A binder for this site has to cover nonpolar patches on a helical surface while accommodating the charged and amide side chains around them. Burying a greasy group is generally favorable, but burying a polar one costs water contacts that a new partner must replace. The target is an Hpt domain-containing protein from Sporomusaceae, and the binder is a 76-residue minibinder.

Target sequence: MATLTKWIKPEDCNERAVVEAVDDYYQRSREKDKGIPEFLPGLDIAAGLKRIDDNKWLYRQLLIDFARKYSVVTEEIAEHIKKNDLAEAERIAHTLKGVAGNIAAGEMRKTAAELEAAIANRNSSAYEPLLHRLEQNVLTLLEAIKSSGLLQTEKVPVDANPVATAQVAVVLVKMHKLLCKNDPDAEKFLGYMREMLRGPLFAKEMAELEAHLGNYDFELALIPLRKIAGCLNILVEE

Starting binder: YPKTIEEALEIMNDRDIRRIARAVRAELENRGDFSPEKVQRTARAYVLREINRQGGFDFDDFGDEFAAFVEREILR

In silico complex, binder last:
């Protein structure tokens, strides 16, 4: 078996040039995270950064998480009110108040707090005006996040087929090392992985890798990574 | 929504705390800074992000308690 198949090792490629390209992407990813806009409608960015130790990467994740999880929150609250499930409507408003406070979305926090109080007091005449304000607050923030480019993943240019295997090998080895060290920077390389392994061949493994990284389950993420490396005869062990 | 830390632990349990602690430990290792102040601030930031990601309760309700749980897990 071993004599019929040669493992692709980093040193068997133009590793230095590929490592430098991957390191450039890594550095640009960190610099892009540092590039949080000074001003976004609906956010006090300076206050938001203070709450999370001035960690620009985490603040970016908070905004991405909001866009993914709360985009239809106004409709959810309204639906529960319509069903007369006021306990759930109140719980959602309470959670949104906290989330908005943590990202320093002051107007949204204020509206969510007023809506929570209105629901708790059965002040039904206030529901519709407050839901309308909340919808405006949410849409303003979602549009700001979308316009800022925060939701875009940086694409890796794939212009030359001859270096594609070497680029994959370097990225897999780097990802393996980061995951073994439980380094959250591994998540920043997902953009590279996603672009280089596009298509149905590794779609399942990529989905597993992304899910595990999102949960900080770095040890479990090694499983799909090693499957990809094995299929490509790339040596990642250390 | 939870009114006690015990109810909050049903939402964000010991597995979540261990998962957060792994991420925090890795960041502290990368920075090379394990001062008590940095450990505390980093744990709080990651707990705040996780509470926002999961939902269900407000960081201001139990965030400091969860940060303390994460800190203890880091030292194990």
């Amino acid at each position: 078996m071993a004599t019929l198949t040669k493992w692709i090792k980093p040193e068997d490629c133009n590793e230095r040039a590929v490592v430098e390209a991957v390191d450039d992407y890594y550095q640009r990813s960190r610099e892009k995270d540092k590039g949080i806009p000074e001003f976004l409608p609906g956010l006090d960015i300076a206050a938001g950064l203070k709450r999370i130790d001035d960690n620009k990467w985490l603040y970016r994740q908070l905004l991405i998480d909001f866009a993914r999880k709360y985009s239809v929150v106004t409709e959810e609250i309204a639906e529960h009110i319509k069903k007369n499930d006021l306990a759930e409507a109140e719980r959602i408003a309470h959670t949104l108040k906290g989330v908005a406070g943590n990202i320093a979305a002051g107007e949204m926090r204020k509206t969510a707090a007023e809506l929570e109080a209105a629901i708790a007091n059965r002040n039904s005449s206030a529901y519709e005006p407050l839901l309308h304000r909340l919808e405006q607050n949410v849409l303003t923030l979602l549009e700001a996040i979308k316009s800022s480019g925060l939701l875009q993943t940086e694409k890796v240019p794939v212009d030359a087929n001859p270096v594609a295997t070497a680029q994959v090998a370097v990225v897999l080895v780097k990802m393996h090392k980061l995951l073994c060290k439980n380094d959250p920077d591994a998540e920043k390389f997902l953009g590279y992985m996603r672009e280089m392994l596009r298509g149905p061949l590794f779609a399942k493994e990529m989905a597993e890798l992304e899910a595990h990284l999102g949960n900080y389950d770095f040890e479990l993420a090694l499983i799909p990574l090693r499957k990809i490396a094995g299929c490509l005869n790339i040596l990642v062990e250390e | 929504y939870p009114k006690t830390i015990e109810e909050a632990l049903e939402i964000m349990n010991d597995r979540d705390i261990r998962r957060i602690a792994r991420a925090v430990r890795a960041e502290l290792e990368n920075r090379g800074d394990f001062s008590p102040e940095k450990v505390q601030r980093t744990a709080r930031a990651y707990v705040l992000r996780e509470i926002n990601r999961q939902g269900g309760f407000d960081f201001d309700d139990f965030g400091d308690e969860f940060a303390a749980f994460v800190e203890r897990e880091i030292l194990r």

All structures and effects described here are model predictions, and none has been checked by experiment. Each mutant is built on the baseline, the best design so far, and compared with it.

The first mutant is L48Q. Binder L48, on helix 3, rests against target L62 and N102. Computed binding goes down sharply, and no reliable complex emerges. Glutamine is similar in size but polar, so the position probably needs a nonpolar side chain.

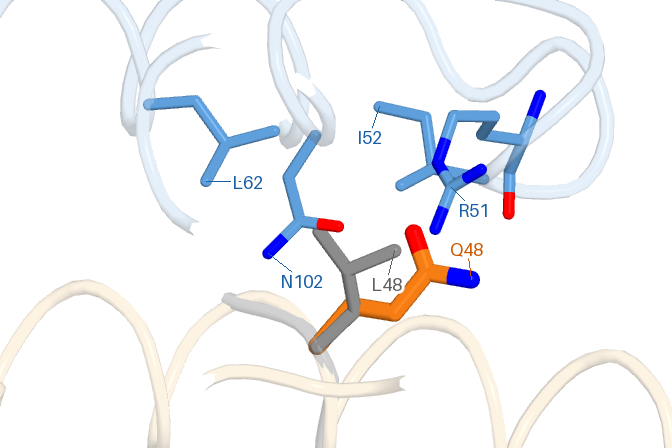
L48Q overlaid on the baseline pose near target R51, I52, L62 and N102, with the old side chain gray, the new one orange and target residues blue. Dashes in these pictures mark polar contacts in a single prediction; the description keeps to bonds found in a majority of the models.

In Y1Q+N52E, the binder's terminal Y1 starts out against target R91 and H94, while its N52 on helix 3 touches target L62, V99 and N102 and hydrogen-bonds to the last. The mutant underperforms badly in silico and has no dependable pose. A carboxylate beside leucine and valine could be costly, but the two mutations cannot be separated.

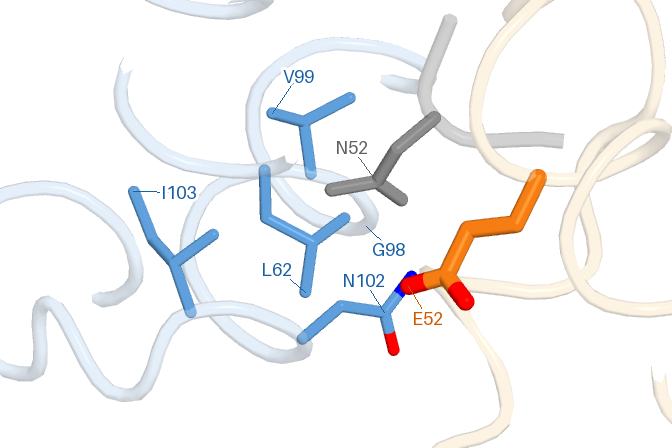
N52E overlaid on the baseline pose near target L62, V99 and N102.

N52F changes that same hydrogen-bonding asparagine alone. Computed binding drops steeply, leaving the binder's placement uncertain. Phenylalanine is probably too large for the space, and it cannot replace the bond to target N102.

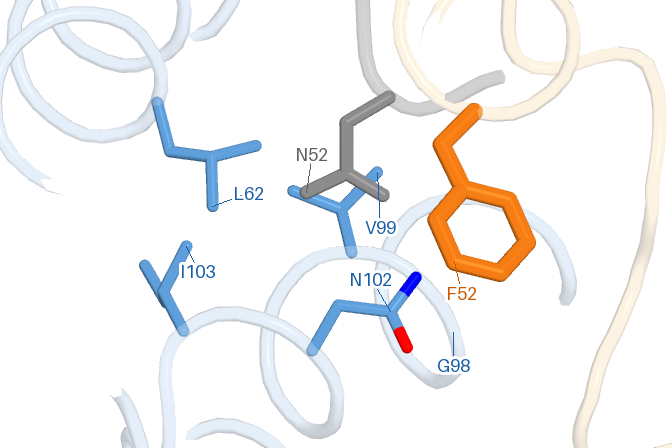
N52F overlaid on the baseline pose near target L62, V99 and N102.

L48Y returns to the binder leucine that lies on target L62 and N102. It underperforms by a wide margin in silico, again without a trustworthy pose. Taken with L48Q, this suggests a spot suited to an aliphatic group, with little tolerance for a polar tip or a bulky ring.

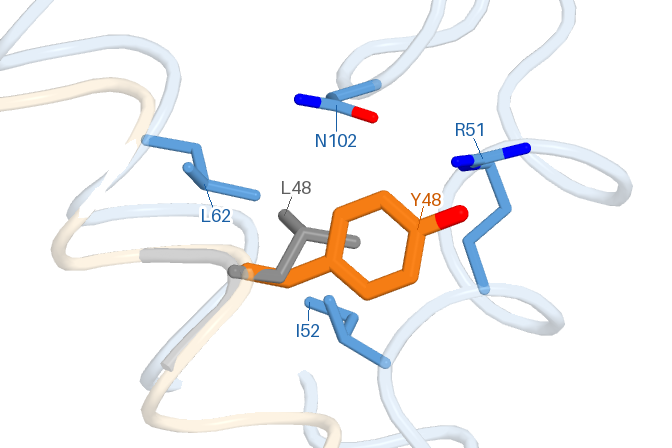
L48Y overlaid on the baseline pose near target R51, I52, L62 and N102.

K3Y replaces a lysine in the binder's N-terminal loop that has no lasting target contact. Computed binding goes up, and the mutant becomes the baseline. The new ring lies against target H94, plausibly adding buried surface. Binder Y1 also moves from target R91 to T95, binder E50 meets target Y216, and the backbone of binder F57 bonds to target N102, while hydrogen bonds from binder Q54 and D61 disappear.

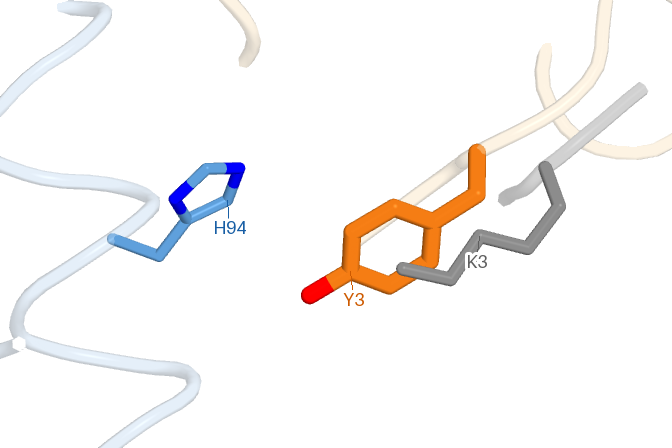
K3Y beside target H94.

A45E alters a helix 3 alanine that sits against target I52. The mutant falls far below the baseline in silico, and no convincing complex forms. Glutamate likely crowds this close nonpolar contact and brings a negative charge near target D53.

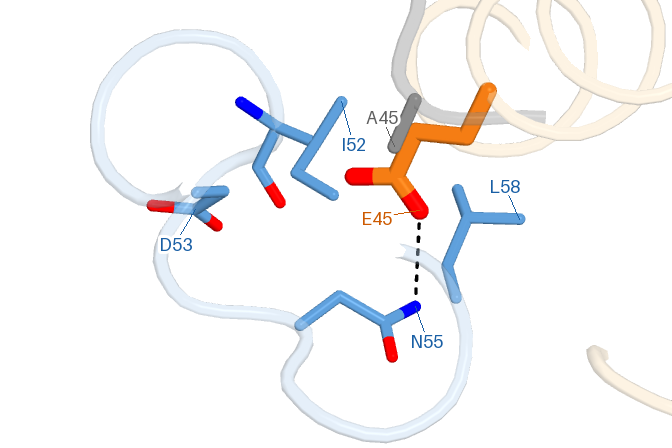
A45E with target I52, D53, N55 and L58.

I51M changes a helix 3 isoleucine that only grazes target N102. Computed binding goes down. Methionine finds no steady partner; binder D60 gains a salt bridge to target R109, but contacts with target T95, Y216 and K69 are lost. The effect may be indirect, through the binder's own packing.

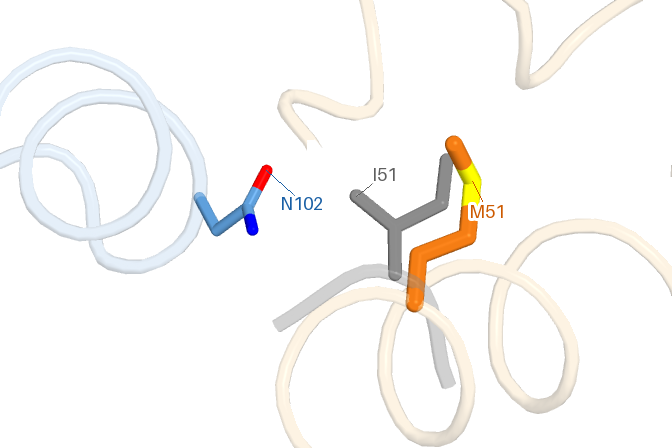
I51M near target N102.

N52T revisits the binder asparagine, which now touches target L62, V99 and N102 and hydrogen-bonds to both N102 and the V99 backbone. This mutant outperforms the baseline in silico and replaces it. Threonine keeps the L62 contact and the N102 bond, though it lets go of V99, and binder A26 leaves target N182. A compact side chain with both a methyl and a hydroxyl seems to fit this partly nonpolar spot better.

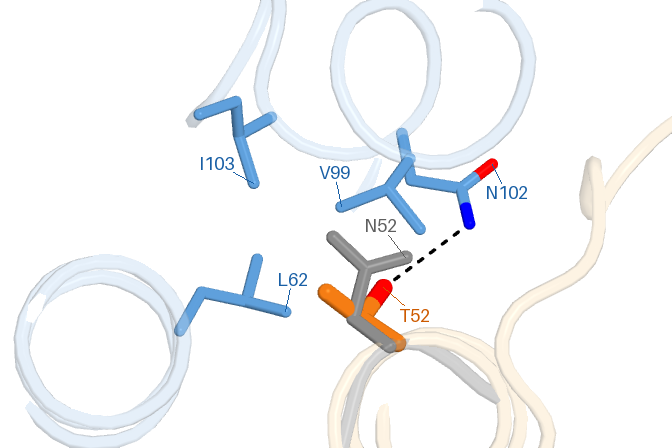
N52T among target L62, V99, N102 and I103.

R31K exchanges positive residues on binder helix 2, where the arginine has no stable target contact. Computed binding is essentially unchanged, and the baseline stays. Lysine makes no steady contact either, as expected for a position outside the interface.

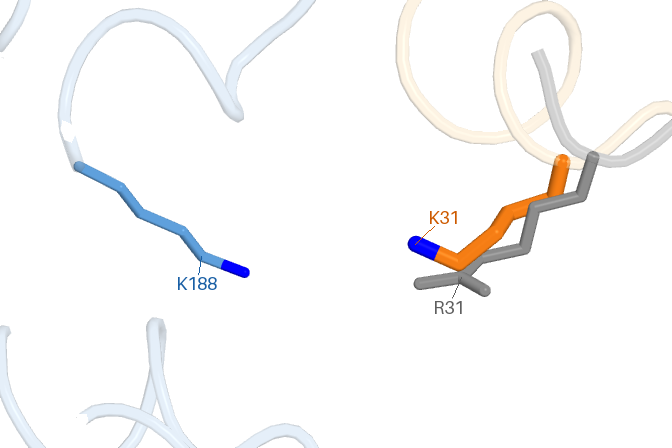
R31K near target K188.

T52Y replaces the binder threonine that touches target L62 and bonds to N102. Computed binding goes down heavily, with no credible pose. Tyrosine also has a hydroxyl, so this result and N52F together point to size as the likely limit.

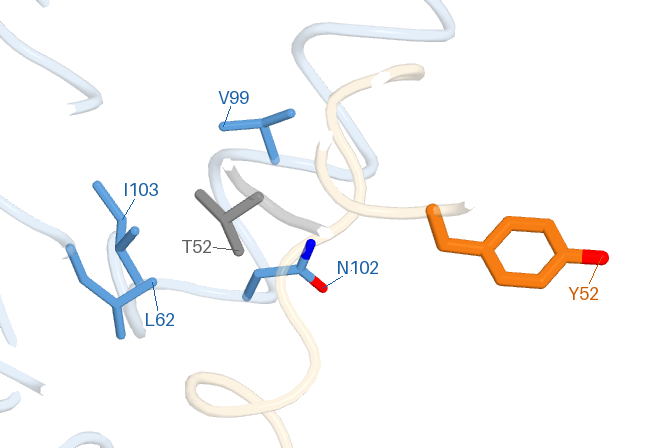
T52Y overlaid on the baseline pose near target L62, V99 and N102.

E27D+Y46D combines two binder positions: E27 on helix 2 brushes target N55, and Y46 on helix 3 lies against target L58 and Y216. The pair underperforms severely in silico and cannot be placed reliably. Trading an aromatic contact for a charge is the likelier cause, although neither mutation is tested alone.

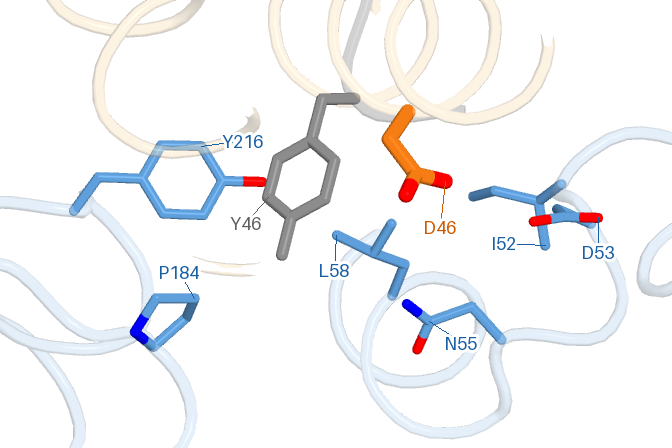
Y46D overlaid on the baseline pose near target I52, L58 and Y216.

D58M changes a binder loop aspartate that covers target G98 and forms a salt bridge with target R109. There is a large fall in computed binding. Methionine still covers G98, but the salt bridge is gone, as are contacts from binder Y1 to target T95 and binder R49 to target G214. The negative charge appears to matter here.

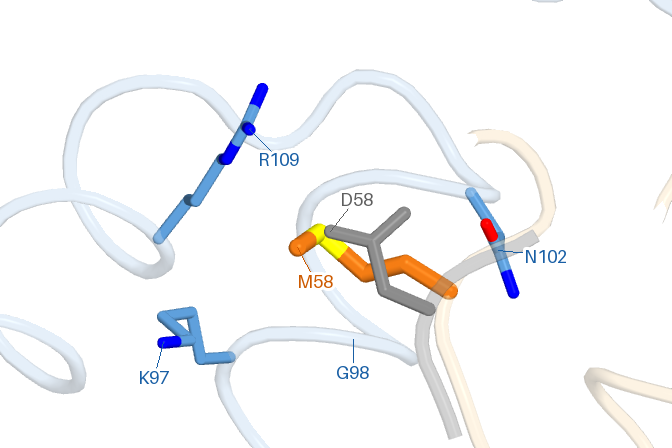
D58M with target K97, G98, N102 and R109.

In E27L+R41E, binder E27 again starts with only a glancing contact to target N55, while binder R41 on helix 3 forms a salt bridge with target D53. The mutant strongly underperforms in silico, with no well-defined complex. Charge reversal would turn attraction into repulsion, though E27L may contribute too.

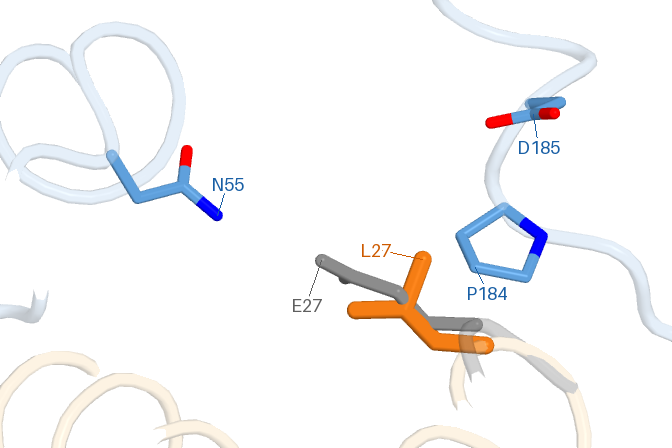
E27L overlaid on the baseline pose near target N55, P184 and D185.

A26V enlarges a helix 2 alanine that touches target P184. Computed binding holds about level, so the mutation is not kept. Valine touches target N182 instead, and binder R49 loses its bond to the target G214 backbone. This edge seems to tolerate a little extra bulk without rewarding it.

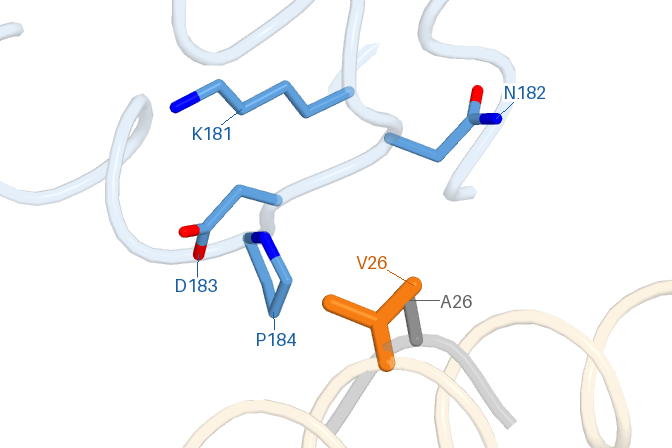
A26V beside target K181, N182, D183 and P184.

R41K+E50D preserves both charges on helix 3, where binder R41 pairs with target D53 and binder E50 rests on target Y216. The mutant underperforms in silico. Lysine touches D53 without the salt bridge, and the shorter aspartate hardly reaches Y216. Binder R49 also loses contacts, while binder R19 gains a salt bridge to target D217. Reach and geometry may matter as well as charge, but neither mutation is isolated.

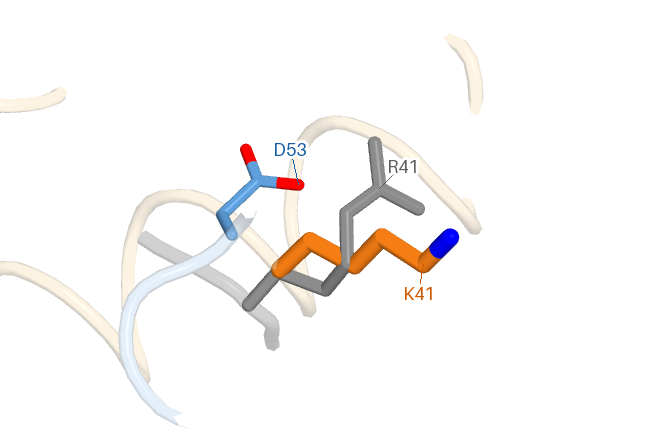
R41K beside target D53.

Y1G+R49F changes binder Y1, which lies on target H94 and T95, and binder R49 on helix 3. That arginine spans target L58, Q61 and L62, forms a salt bridge with D65, and hydrogen-bonds to G214 and Y216. Computed binding goes up, giving a new baseline. Phenylalanine keeps the L58, Q61 and L62 contacts without the polar links, while binder L48 leaves target L62. The backbone of binder G1 bonds to target R91 and T95, and that of binder P2 to target H94; binder Y3 and E7 also engage R91. A ring may suit the leucine patch, and glycine may let the terminus settle closer, but the gain belongs to the pair.

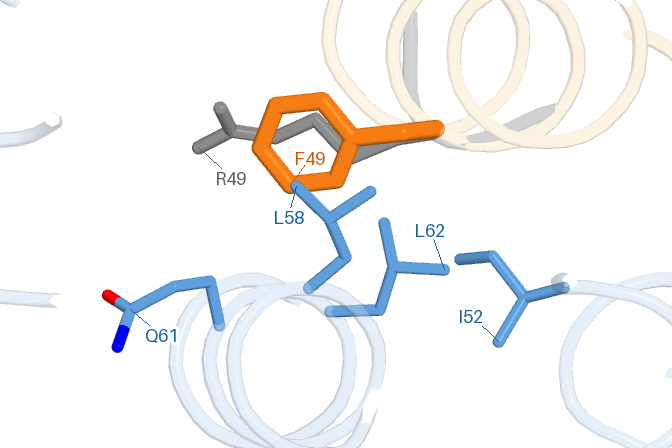
R49F near target I52, L58, Q61 and L62, with the old binder overlaid on the new pose.

I51L swaps in an isomer for the binder isoleucine that skims target N102. Computed binding goes down. Leucine has no lasting target contact, the pose shifts, and the backbone bonds from binder G1 and P2 are lost. As with I51M, direct contacts explain little; isoleucine's branching may help hold the binder in position.

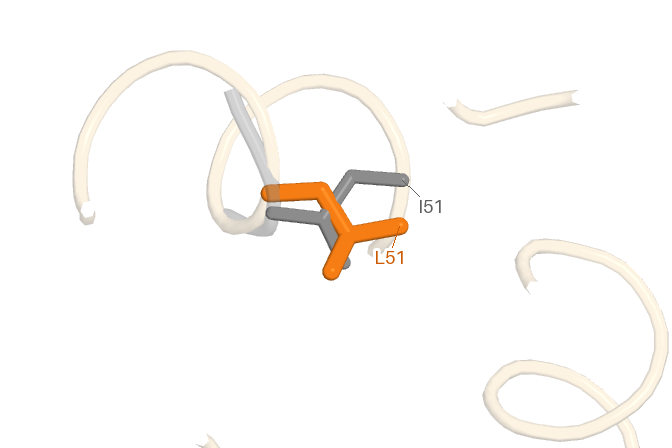
I51L, with the old binder overlaid on the new pose and no target residue close enough to draw.

The best design carries Y1G+K3Y+R49F+N52T. It far outperforms the start in silico, and its interface is predicted with confidence.

Final binder: GPYTIEEALEIMNDRDIRRIARAVRAELENRGDFSPEKVQRTARAYVLFEITRQGGFDFDDFGDEFAAFVEREILR

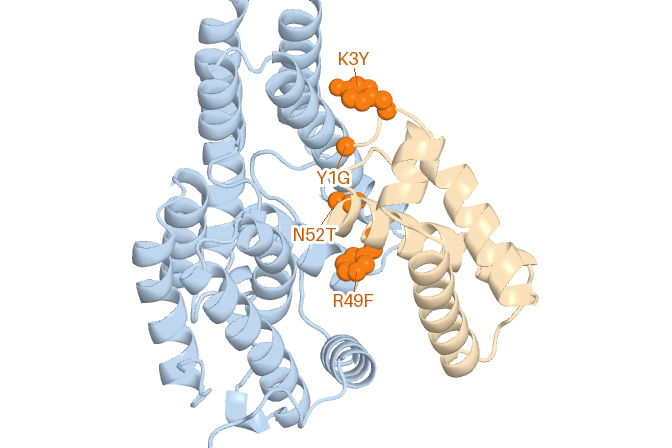
The final complex, with the target pale blue, the binder pale orange and side chains that differ from the start as orange spheres.

The predictions favor a binder whose helix 3 covers target I52, L58 and L62 with closely fitted side chains. On the binder, that means a small residue at 45, leucine at 48, a compact hydrogen-bonding threonine at 52 facing target N102, and probably aromatic rings at 46 and 49. Isoleucine is preferred at binder 51 despite its scant contact. Around this core, the favored design pairs binder D58 with target R109 and binder R41 with target D53, and sets binder Y3 and the N-terminal backbone against target R91, H94 and T95. The changes to avoid, by these predictions, are added charge or polarity in the nonpolar center, large rings at binder 48 or 52, and loss of the flanking salt bridges to target R109 and, probably, D53.